Minibinder design against a Paenibacillus DinB family protein

A tryptophan sits among tyrosines and histidines on the helical surface of the target, a DinB family protein from Paenibacillus, with arginines and loops nearby. All structures and binding changes here are a computational model's predictions, not observations.

Target sequence: MSRIQINQLLLQWDHIWDKEEWTVPVATALEGLTAKEAAWVPPGGANTIWQTLNHMNYYNERLLCRLTGTSFDKPARSTNEGTFGHPGDPEDSEGWQAAVGQAKSIAQDLRTTLAALTDKDLERPYVSSTLGHELPIWIMHDAYHAGQIVLVRKLLGTWRT

Starting binder, 63 residues: NEQLRKVGIDLSDVETPETLEDAVDIIRMQADMGAAVANLTQKSANELAALLRKLYKEKKAAQ

The two are predicted to dock like this:
């Protein structure tokens, strides 16, 4: 079975998540963050880093469950704002590390799942489109939020100082 | 229905609870990333998702 499109998708996934070249991947954006930094409220009402990570975990878990055929056991959020959750607790280092651990665990499982696909699997319907159309957009979401995380760390004054 | 098609959703393709939630994800992620195609804000995306859930329920009740 052809794997040309899957290999391109995996290349993009790796640069989004843990292979730094032109952009900062998610793993690097999260590296060394404390609960205090993750719960810091940026000016102008922007989400905390902790909220952004909750939101990423929510959607990445949804994708993983959809691709593996397993149940998503969490209640559907009534609004998109609900996926961001609480802004975090600056004194809860264990809670923060659990959220980071969850993000990495879901990402590892997603990569394993994506690597098992073939180009033919990308022709499968996904709502009114195909899996091959939606997957690149879905994984781009993580890169989008990694950029937000780095920006908030720059506003804190702690990014690669 | 026209607003749904602007975000890439045809109601006829939303046949199961699973595809309903996938469609809601598509709507919300477009608003989250600031897509201009459907002029979505967080508020209008939540309203469109609620409308989709309502239309799905009506469609299933008529079957």
């Amino acid at each position: 079975m052809s794997r040309i499109q899957i290999n391109q998708l995996l290349l993009q996934w790796d640069h989004i998540w843990d292979k730094e070249e032109w952009t900062v991947p998610v793993a690097t954006a999260l590296e060394g963050l404390t609960a205090k930094e993750a719960a810091w409220v940026p000016p102008g009402g922007a989400n905390t880093i902790w909220q952004t990570l909750n939101h990423m975990n929510y959607y990445n878990e949804r994708l993983l469950c959809r691709l593996t055929g397993t149940s998503f056991d969490k209640p559907a959020r009534s609004t998109n704002e609900g996926t961001f959750g609480h802004p975090g607790d600056p004194e809860d280092s264990e809670g923060w590390q659990a959220a980071v651990g969850q993000a990495k665990s879901i990402a590892q499982d997603l990569r394993t799942t994506l690597a098992a696909l073939t180009d033919k699997d990308l022709e499968r319907p996904y709502v009114s489109s195909t899996l091959g159309h939606e997957l690149p957009i879905w994984i781009m979401h993580d890169a989008y939020h990694a950029g937000q995380i780095v920006l908030v760390r720059k506003l804190l004054g702690t990014w690669r100082t | 229905n026209e607003q749904l098609r602007k975000v890439g959703i045809d109601l006829s393709d939303v046949e199961t609870p699973e595809t309903l939630e996938d469609a809601v994800d598509i709507i919300r992620m477009q608003a989250d990333m600031g897509a201009a195609v459907a002029n979505l804000t967080q508020k209008s995306a939540n309203e469109l998702a609620a409308l989709l859930r309502k239309l799905y329920k009506e469609k299933k009740a008529a079957q």

The binder's second helix supplies most of the starting contacts, helped by the preceding loop and the third helix. Each candidate is compared with the parent, the best design so far. Changed residues always belong to the binder, and the residues they touch belong to the target.

Candidate 1. Asp25→Leu/Arg28→Trp, both in helix 2. Asp25 lies against target Tyr59, Arg62 and Trp138, forming a salt bridge with the arginine. Arg28 hydrogen-bonds to the backbone of Arg77 and Ser78 and rests on Thr79 and Asn80. Edited this way, the binder is predicted to bind much more strongly, and it becomes the parent. Leu25 keeps the same neighbours without the salt bridge, while Trp28 spreads over Arg77 through Asn80 and reaches Thr83. Leucine probably suits the aromatic patch better than a carboxylate, and the indole offers the loop a broad surface, though their contributions cannot be separated.

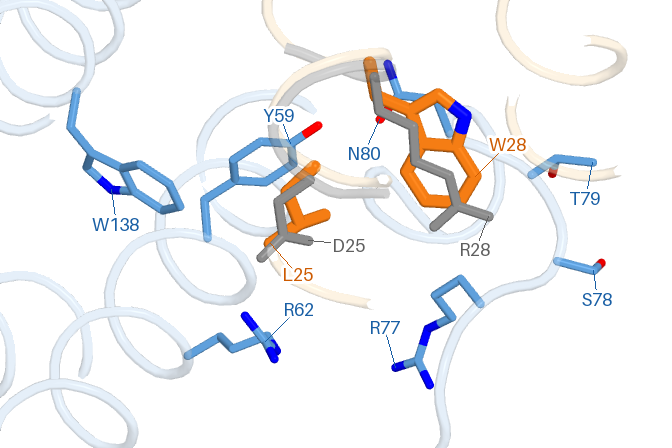
Asp25→Leu/Arg28→Trp near target Tyr59, Arg62, Trp138 and Arg77 through Asn80, with old side chains gray, new ones orange and target residues blue. The close-ups each come from a single predicted structure, whose polar contacts are dashed; the discussion ignores those that don't recur across predictions.

Candidate 2. Thr19→Asp/Leu20→Val/Asn46→Asp. Thr19 grazes target Arg66 and Val127, and Leu20 has no lasting contact. Asn46, in helix 3, touches Thr79 and hydrogen-bonds to Glu81 and the Asn80 backbone. Modelled binding shows a gain over the parent, so all three changes carry forward. Asp19 forms a salt bridge with Arg66, Val20 stays uninvolved, and Asp46 gives up only the Glu81 bond. Binder Leu25 also reaches Tyr58. The new charge pair is a plausible source of the gain.

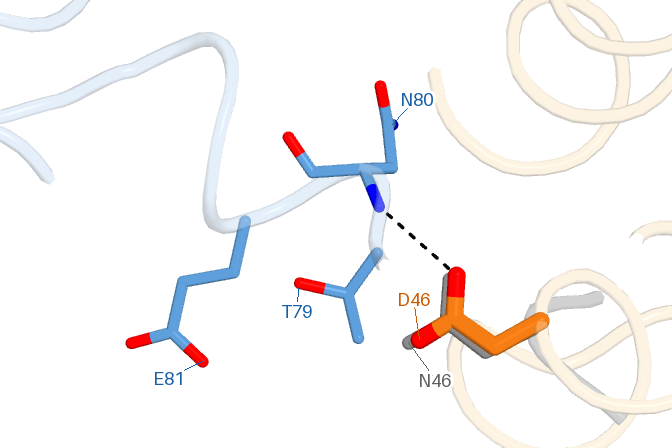
Asn46→Asp beside target Thr79, Asn80 and Glu81.

Candidate 3. Asp22→Gln/Asp32→Gln, both in helix 2. Asp22 pairs with target Arg62 and Arg66 and touches Tyr126. Asp32 hydrogen-bonds to His55, Asn80 and His141, and through its backbone to Tyr144. Introduce these amides and predicted binding declines steeply, with no reliable placement of the binder. Both changes remove a charge and add length, which may particularly upset the close polar network around Asp32.

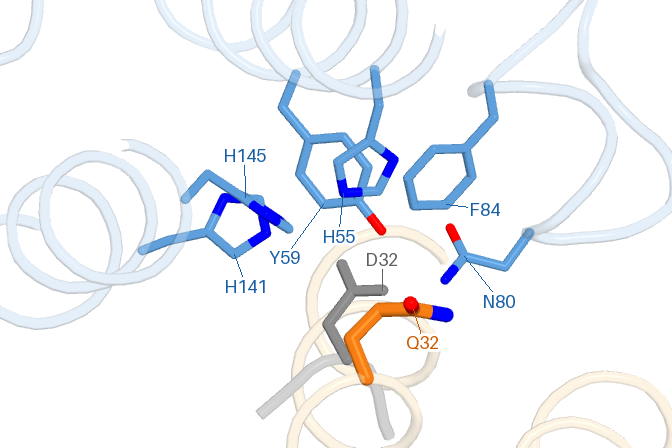
Asp32→Gln laid onto the parent's pose, near target His55, Asn80, His141 and His145.

Candidate 4. Ile9→Trp/Leu25→Ile/Asp46→Gly. Loop residue Ile9 brushes target Val127 and Ser128, Leu25 nestles against Tyr58, Tyr59, Arg62 and Trp138, and Asp46 meets Thr79 and Asn80. Computed affinity falls far below the parent's, and the binding geometry is uncertain. Isoleucine branches closer to the backbone than leucine and may fit the patch poorly, while glycine could loosen helix 3.

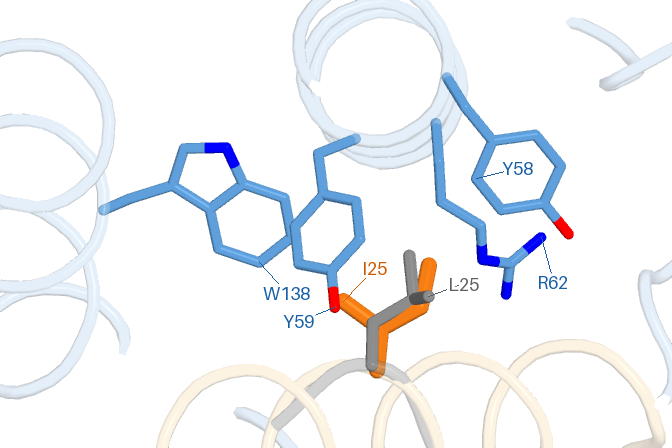
Leu25→Ile among target Tyr58, Tyr59, Arg62 and Trp138.

Candidate 5. Leu25→Val/Trp28→Leu/Arg53→Gln. Leu25 occupies the target's aromatic patch, Trp28 covers its Arg77 loop, and Arg53, in helix 3, hydrogen-bonds to the Arg77 backbone. In silico, these changes should greatly lower affinity, and no dependable complex emerges. Shrinking two central side chains probably sacrifices buried surface, even though both stay hydrophobic.

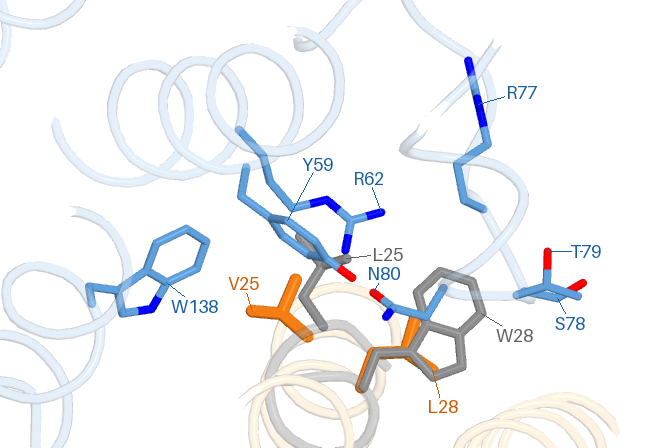
Leu25→Val/Trp28→Leu near target Tyr59, Arg62, Trp138 and Arg77 through Asn80.

Candidate 6. Leu25→Glu/Trp28→Ser/Asp46→Thr. Leu25 contacts the target's Tyr59 and Trp138 patch, while Trp28 and Asp46 share Thr79 and Asn80. With these changes, the modelled interaction is severely undermined and its arrangement unresolved. Glutamate would put a charge among aromatic rings, and serine could cover little of the surface that tryptophan does.

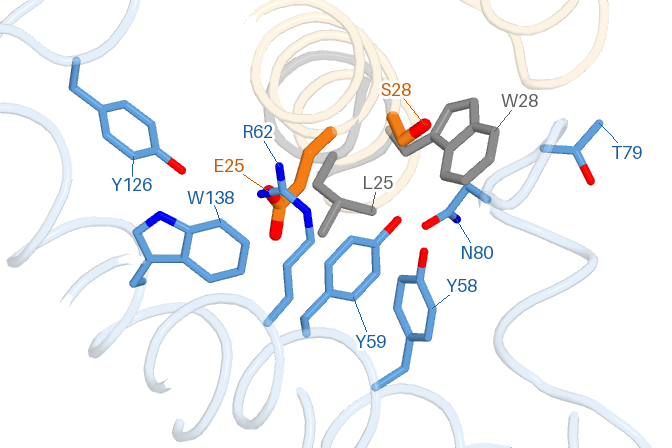
Leu25→Glu/Trp28→Ser near target Tyr59, Arg62, Thr79, Asn80 and Trp138.

Candidate 7. Ile9→Gln/Trp28→Asn/Gln42→Lys. Ile9 skims target Val127 and Ser128, Trp28 lies along the Arg77 loop, and Gln42, in helix 3, hydrogen-bonds to Asn80. So edited, the binder is expected to bind far less strongly, and the model cannot position it with assurance. Losing the indole is a likely cause, although the Gln42 bond is also at risk.

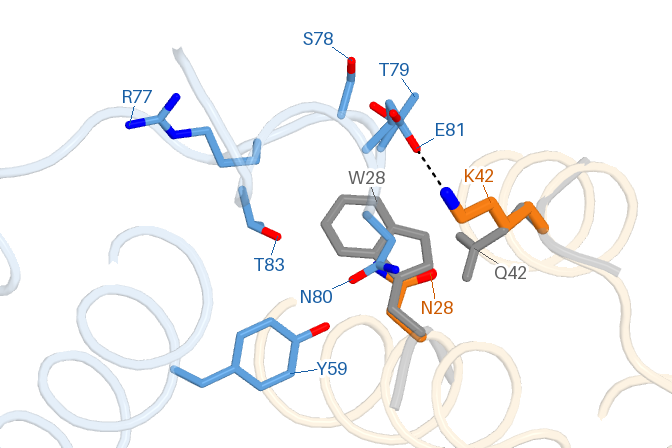
Trp28→Asn/Gln42→Lys along target Arg77 through Glu81 and Thr83.

Candidate 8. Arg5→Lys/Asp19→Val/Leu25→Asp. Arg5, in helix 1, has no regular partner, Asp19 pairs with target Arg66, and Leu25 sits in the aromatic patch. The predicted result is a large loss relative to the parent. Lys5 remains uninvolved, and Val19 trades the salt bridge for contact with Val127. Asp25 restores the original Arg62 salt bridge but misses Tyr58. Trp28 is still present, so it evidently cannot offset these changes.

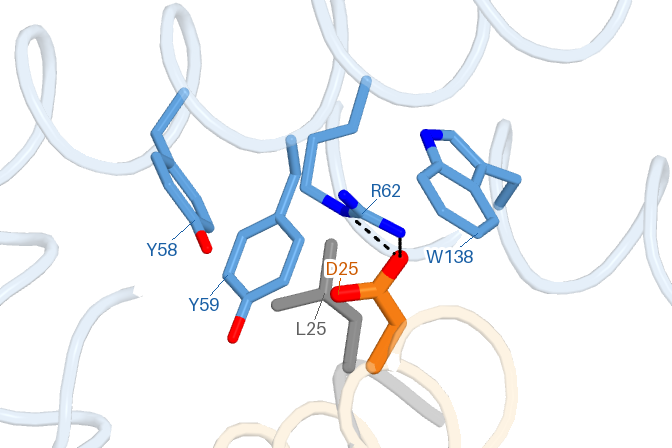
Leu25→Asp among target Tyr58, Tyr59, Arg62 and Trp138.

Candidate 9. Asp22→Ser/Ile26→Met. Asp22 bridges target Arg62 and Arg66, and Ile26, in helix 2, touches Tyr126, Val127 and Glu134. Introduce this pair and computed binding hardly shifts, so the parent stays. Ser22 hydrogen-bonds to Arg66 and keeps the Tyr126 contact, while Met26 holds Tyr126 and Val127 but not Glu134. The salt bridges at position 22 appear dispensable, unless methionine is compensating.

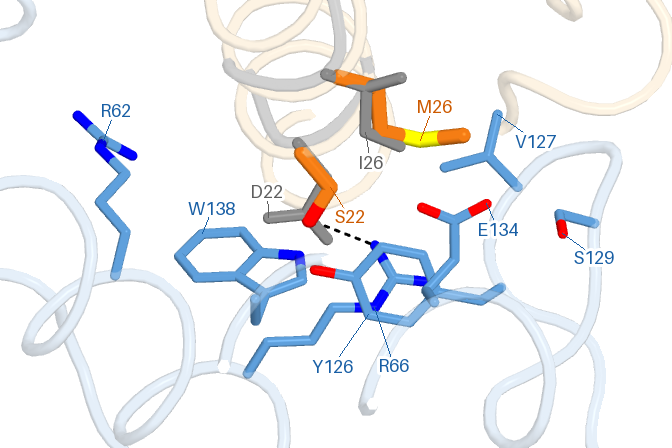
Asp22→Ser/Ile26→Met near target Arg62, Arg66, Tyr126, Val127 and Glu134.

Candidate 10. Met29→Arg/Met33→Ala, both in helix 2. Met29 lies among target Tyr59, Ile137, Trp138 and His141, and Met33 rests on His141 and Tyr144. Predicted affinity declines from the parent's. Arg29 finds a salt bridge with Glu134 but abandons the methionine's contacts, Ala33 has no steady partner, and binder Asp32 loses its His141 bond. The charge pair apparently cannot repay the lost packing.

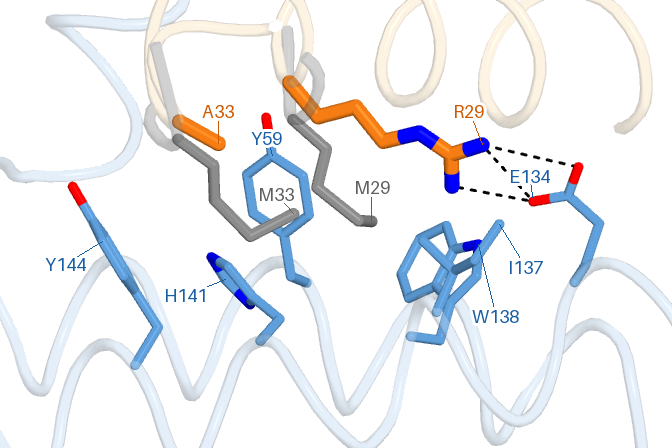
Met29→Arg/Met33→Ala near target Tyr59, Glu134, Trp138, His141 and Tyr144.

Candidate 11. Ile9→Tyr/Asp13→Leu/Glu18→Asp. Ile9 lightly touches target Val127 and Ser128, loop residue Asp13 hydrogen-bonds to Ser128, and Glu18, in helix 2, has a backbone hydrogen bond with Arg62. In silico, affinity should drop sharply. Tyr9 settles on Val127, and Asp18 adds an Arg62 salt bridge and an Arg66 contact. Leu13 cannot keep the Ser128 bond, and binder Asp10 loses its own, though Gly8 gains one. A disturbed loop may contribute, but the contacts do not explain so large a fall.

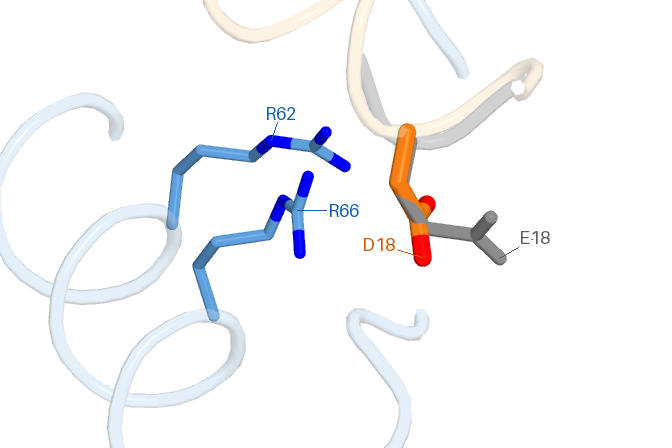
Glu18→Asp beside target Arg62 and Arg66.

Candidate 12. Asp10→Glu/Leu25→Trp/Met29→Ala. Loop residue Asp10 has a backbone hydrogen bond with target Ser128, while Leu25 and Met29 flank Tyr59 and Trp138. These changes greatly weaken the computed interaction. Glu10 keeps the bond. Trp25 reaches His141 but leaves Tyr58 and Arg62, and Ala29 falls out of contact. One large ring seems a poor replacement for two well-placed aliphatic side chains.

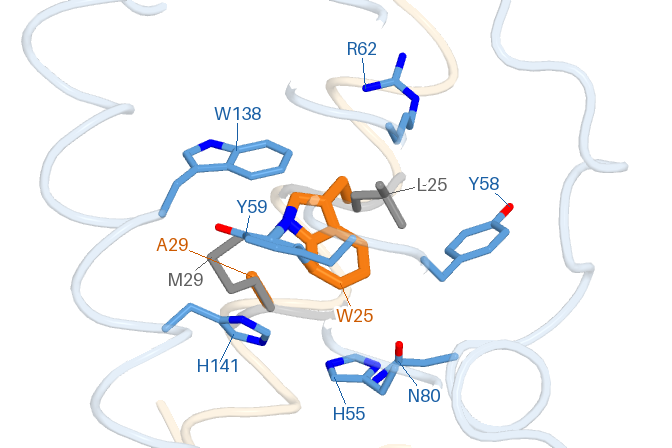
Leu25→Trp/Met29→Ala near target Tyr58, Tyr59, Arg62, Trp138 and His141.

Candidate 13. Ile9→Leu/Met33→Asp/Arg53→Tyr. Ile9 is at the fringe by target Val127, Met33 leans on His141 and Tyr144, and Arg53 bonds to the Arg77 backbone. With these changes, the binder is predicted to bind much less strongly and has no trustworthy orientation. A short, charged aspartate probably covers the two rings poorly, and tyrosine may not reproduce the arginine's bond.

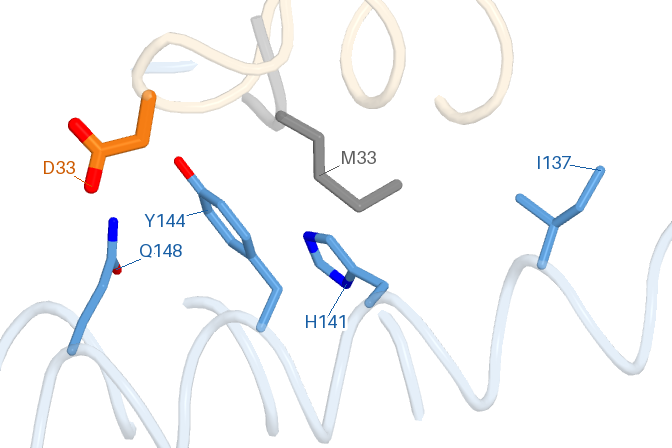
Met33→Asp laid onto the parent's pose, near target Ile137, His141, Tyr144 and Gln148.

Candidate 14. Asp22→Tyr/Trp28→Thr/Gln42→Glu. Asp22 engages target Arg62, Arg66 and Tyr126, Trp28 spans the Arg77 loop, and Gln42 bonds to Asn80. Modelled binding shows a heavy loss against the parent, with the docking left in doubt. Tyrosine may crowd a spot that accepts aspartate or serine, and threonine again removes the broad ring at position 28.

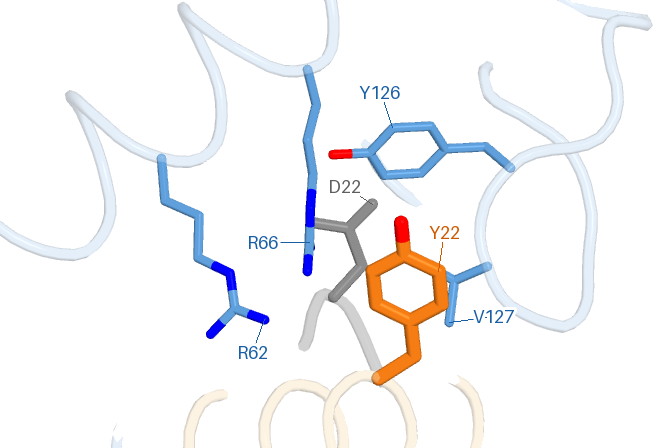
Asp22→Tyr near target Arg62, Arg66, Tyr126 and Val127.

Candidate 15. Ile9→Met/Ile26→Gln/Met29→Asp. Ile9 brushes target Val127 and Ser128, Ile26 sits on Tyr126, Val127 and Glu134, and Met29 lies against Tyr59, Ile137, Trp138 and His141. Introduce all three and expected binding declines greatly. Met9 remains marginal, Gln26 only grazes the isoleucine's partners, and Asp29 skims its neighbours and loses Trp138. Polar side chains seem ill suited to this largely nonpolar stretch.

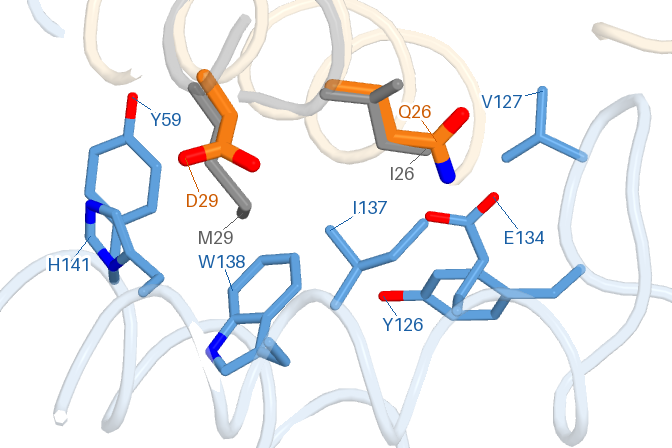
Ile26→Gln/Met29→Asp near target Tyr59, Tyr126, Val127, Ile137, Trp138 and His141.

Candidate 16. Asp10→Gln/Asp19→Tyr/Asp32→Thr. Asp10 bonds through its backbone to target Ser128, Asp19 pairs with Arg66, and Asp32 bonds to His55, Asn80 and His141. Computed affinity is far below the parent's, and no convincing bound arrangement appears. Tyrosine cannot form the salt bridge, and threonine, like glutamine earlier, lacks the carboxylate that the histidines seem to favor.

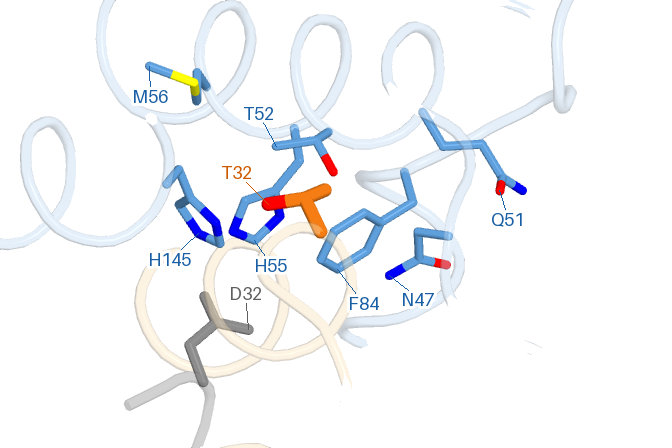
Asp32→Thr laid onto the parent's pose, near target His55, Phe84 and His145.

Candidate 17. Val14→Leu/Leu25→Val/Gln42→Ser. Loop residue Val14 just reaches target Val127, Leu25 fills the aromatic patch, and Gln42 bonds to Asn80. In silico, these changes should lower affinity substantially. Leu14 meets Val127 more fully, but Val25 retains only Tyr59 and Trp138, and Ser42 loses contact. Shortened reach at positions 25 and 42 probably outweighs the extra loop packing.

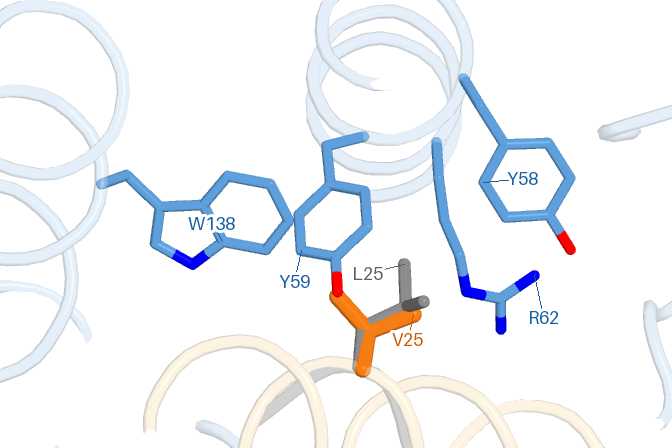
Leu25→Val among target Tyr58, Tyr59, Arg62 and Trp138.

Candidate 18. Asp13→Arg/Leu25→Val/Met29→Ile. Asp13 hydrogen-bonds to target Ser128, and Leu25 and Met29 together surround Tyr59 and Trp138. Under these changes, the predicted interaction is badly undermined. Arg13 touches Ser128 without bonding, Val25 again misses Tyr58 and Arg62, and Ile29 loses Ile137 and Trp138. Hydrophobicity alone seems insufficient, since both β-branched replacements reach fewer partners.

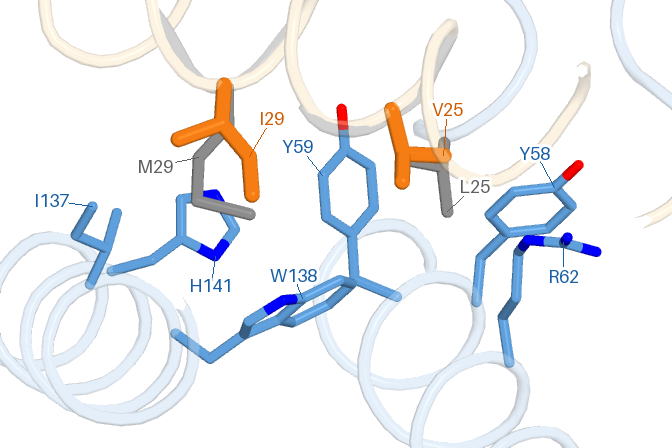
Leu25→Val/Met29→Ile near target Tyr58, Tyr59, Arg62, Ile137, Trp138 and His141.

Candidate 19. Asp22→Ser/Val37→Ala/Asn39→Gly. Asp22 pairs with target Arg62 and Arg66 and touches Tyr126. Val37 and Asn39, in the loop between helices 2 and 3, have no lasting partners. Edited this way, the binder is predicted to bind more strongly, and it replaces the parent. Ser22 hydrogen-bonds to Arg66 and keeps Tyr126, binder Glu21 now rests on Arg62, and Ala37 and Gly39 stay out of contact. The contacts do not explain the gain. Ser22 also appears in the neutral candidate 9, so an easier turn between the helices is one possibility.

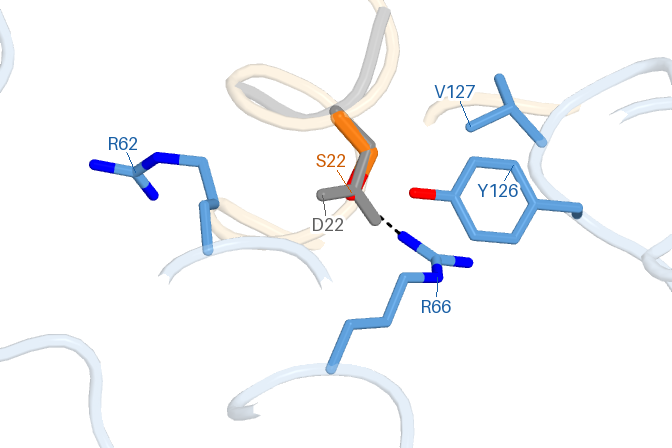
Asp22→Ser near target Arg62, Arg66, Tyr126 and Val127.

Candidate 19 is the best design overall, with a confidently modelled interface and far stronger predicted binding than the start. It carries Thr19→Asp/Leu20→Val/Asp22→Ser/Asp25→Leu/Arg28→Trp/Val37→Ala/Asn39→Gly/Asn46→Asp.

Final sequence: NEQLRKVGIDLSDVETPEDVESAVLIIWMQADMGAAAAGLTQKSADELAALLRKLYKEKKAAQ

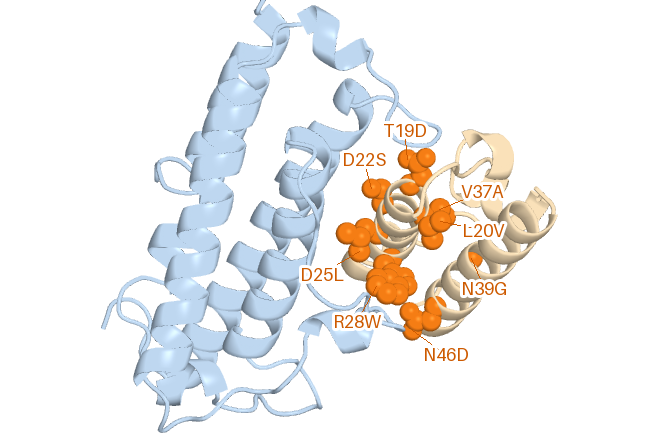
The final complex, with the target pale blue, the binder pale orange and side chains that differ from the start as orange spheres.

The predictions favor a nonpolar face on binder helix 2, though every candidate combines changes and individual roles remain inferences. They favor leucine at 25 against target Tyr58, Tyr59, Arg62 and Trp138, and tryptophan at 28 across the Arg77 loop. Beside these go long, flexible methionines at 29 and 33, covering the target from Trp138 to Tyr144, and isoleucine or perhaps methionine at 26 on Tyr126 and Val127.

Around that face, the preferred contacts are polar. Binder Asp32 bonds to target His55, His141 and His145 in the final model, while Asp19 and a small residue at 22 engage Arg66. Binder Asp10 and Asp13 hold target Ser128, and Gln42, Asp46 and Arg53 hold Asn80 and the Arg77 backbone. The predictions disfavor charged or β-branched residues at 25 and 29, smaller side chains at 28, replacing Asp32, and giving up central packing for a salt bridge.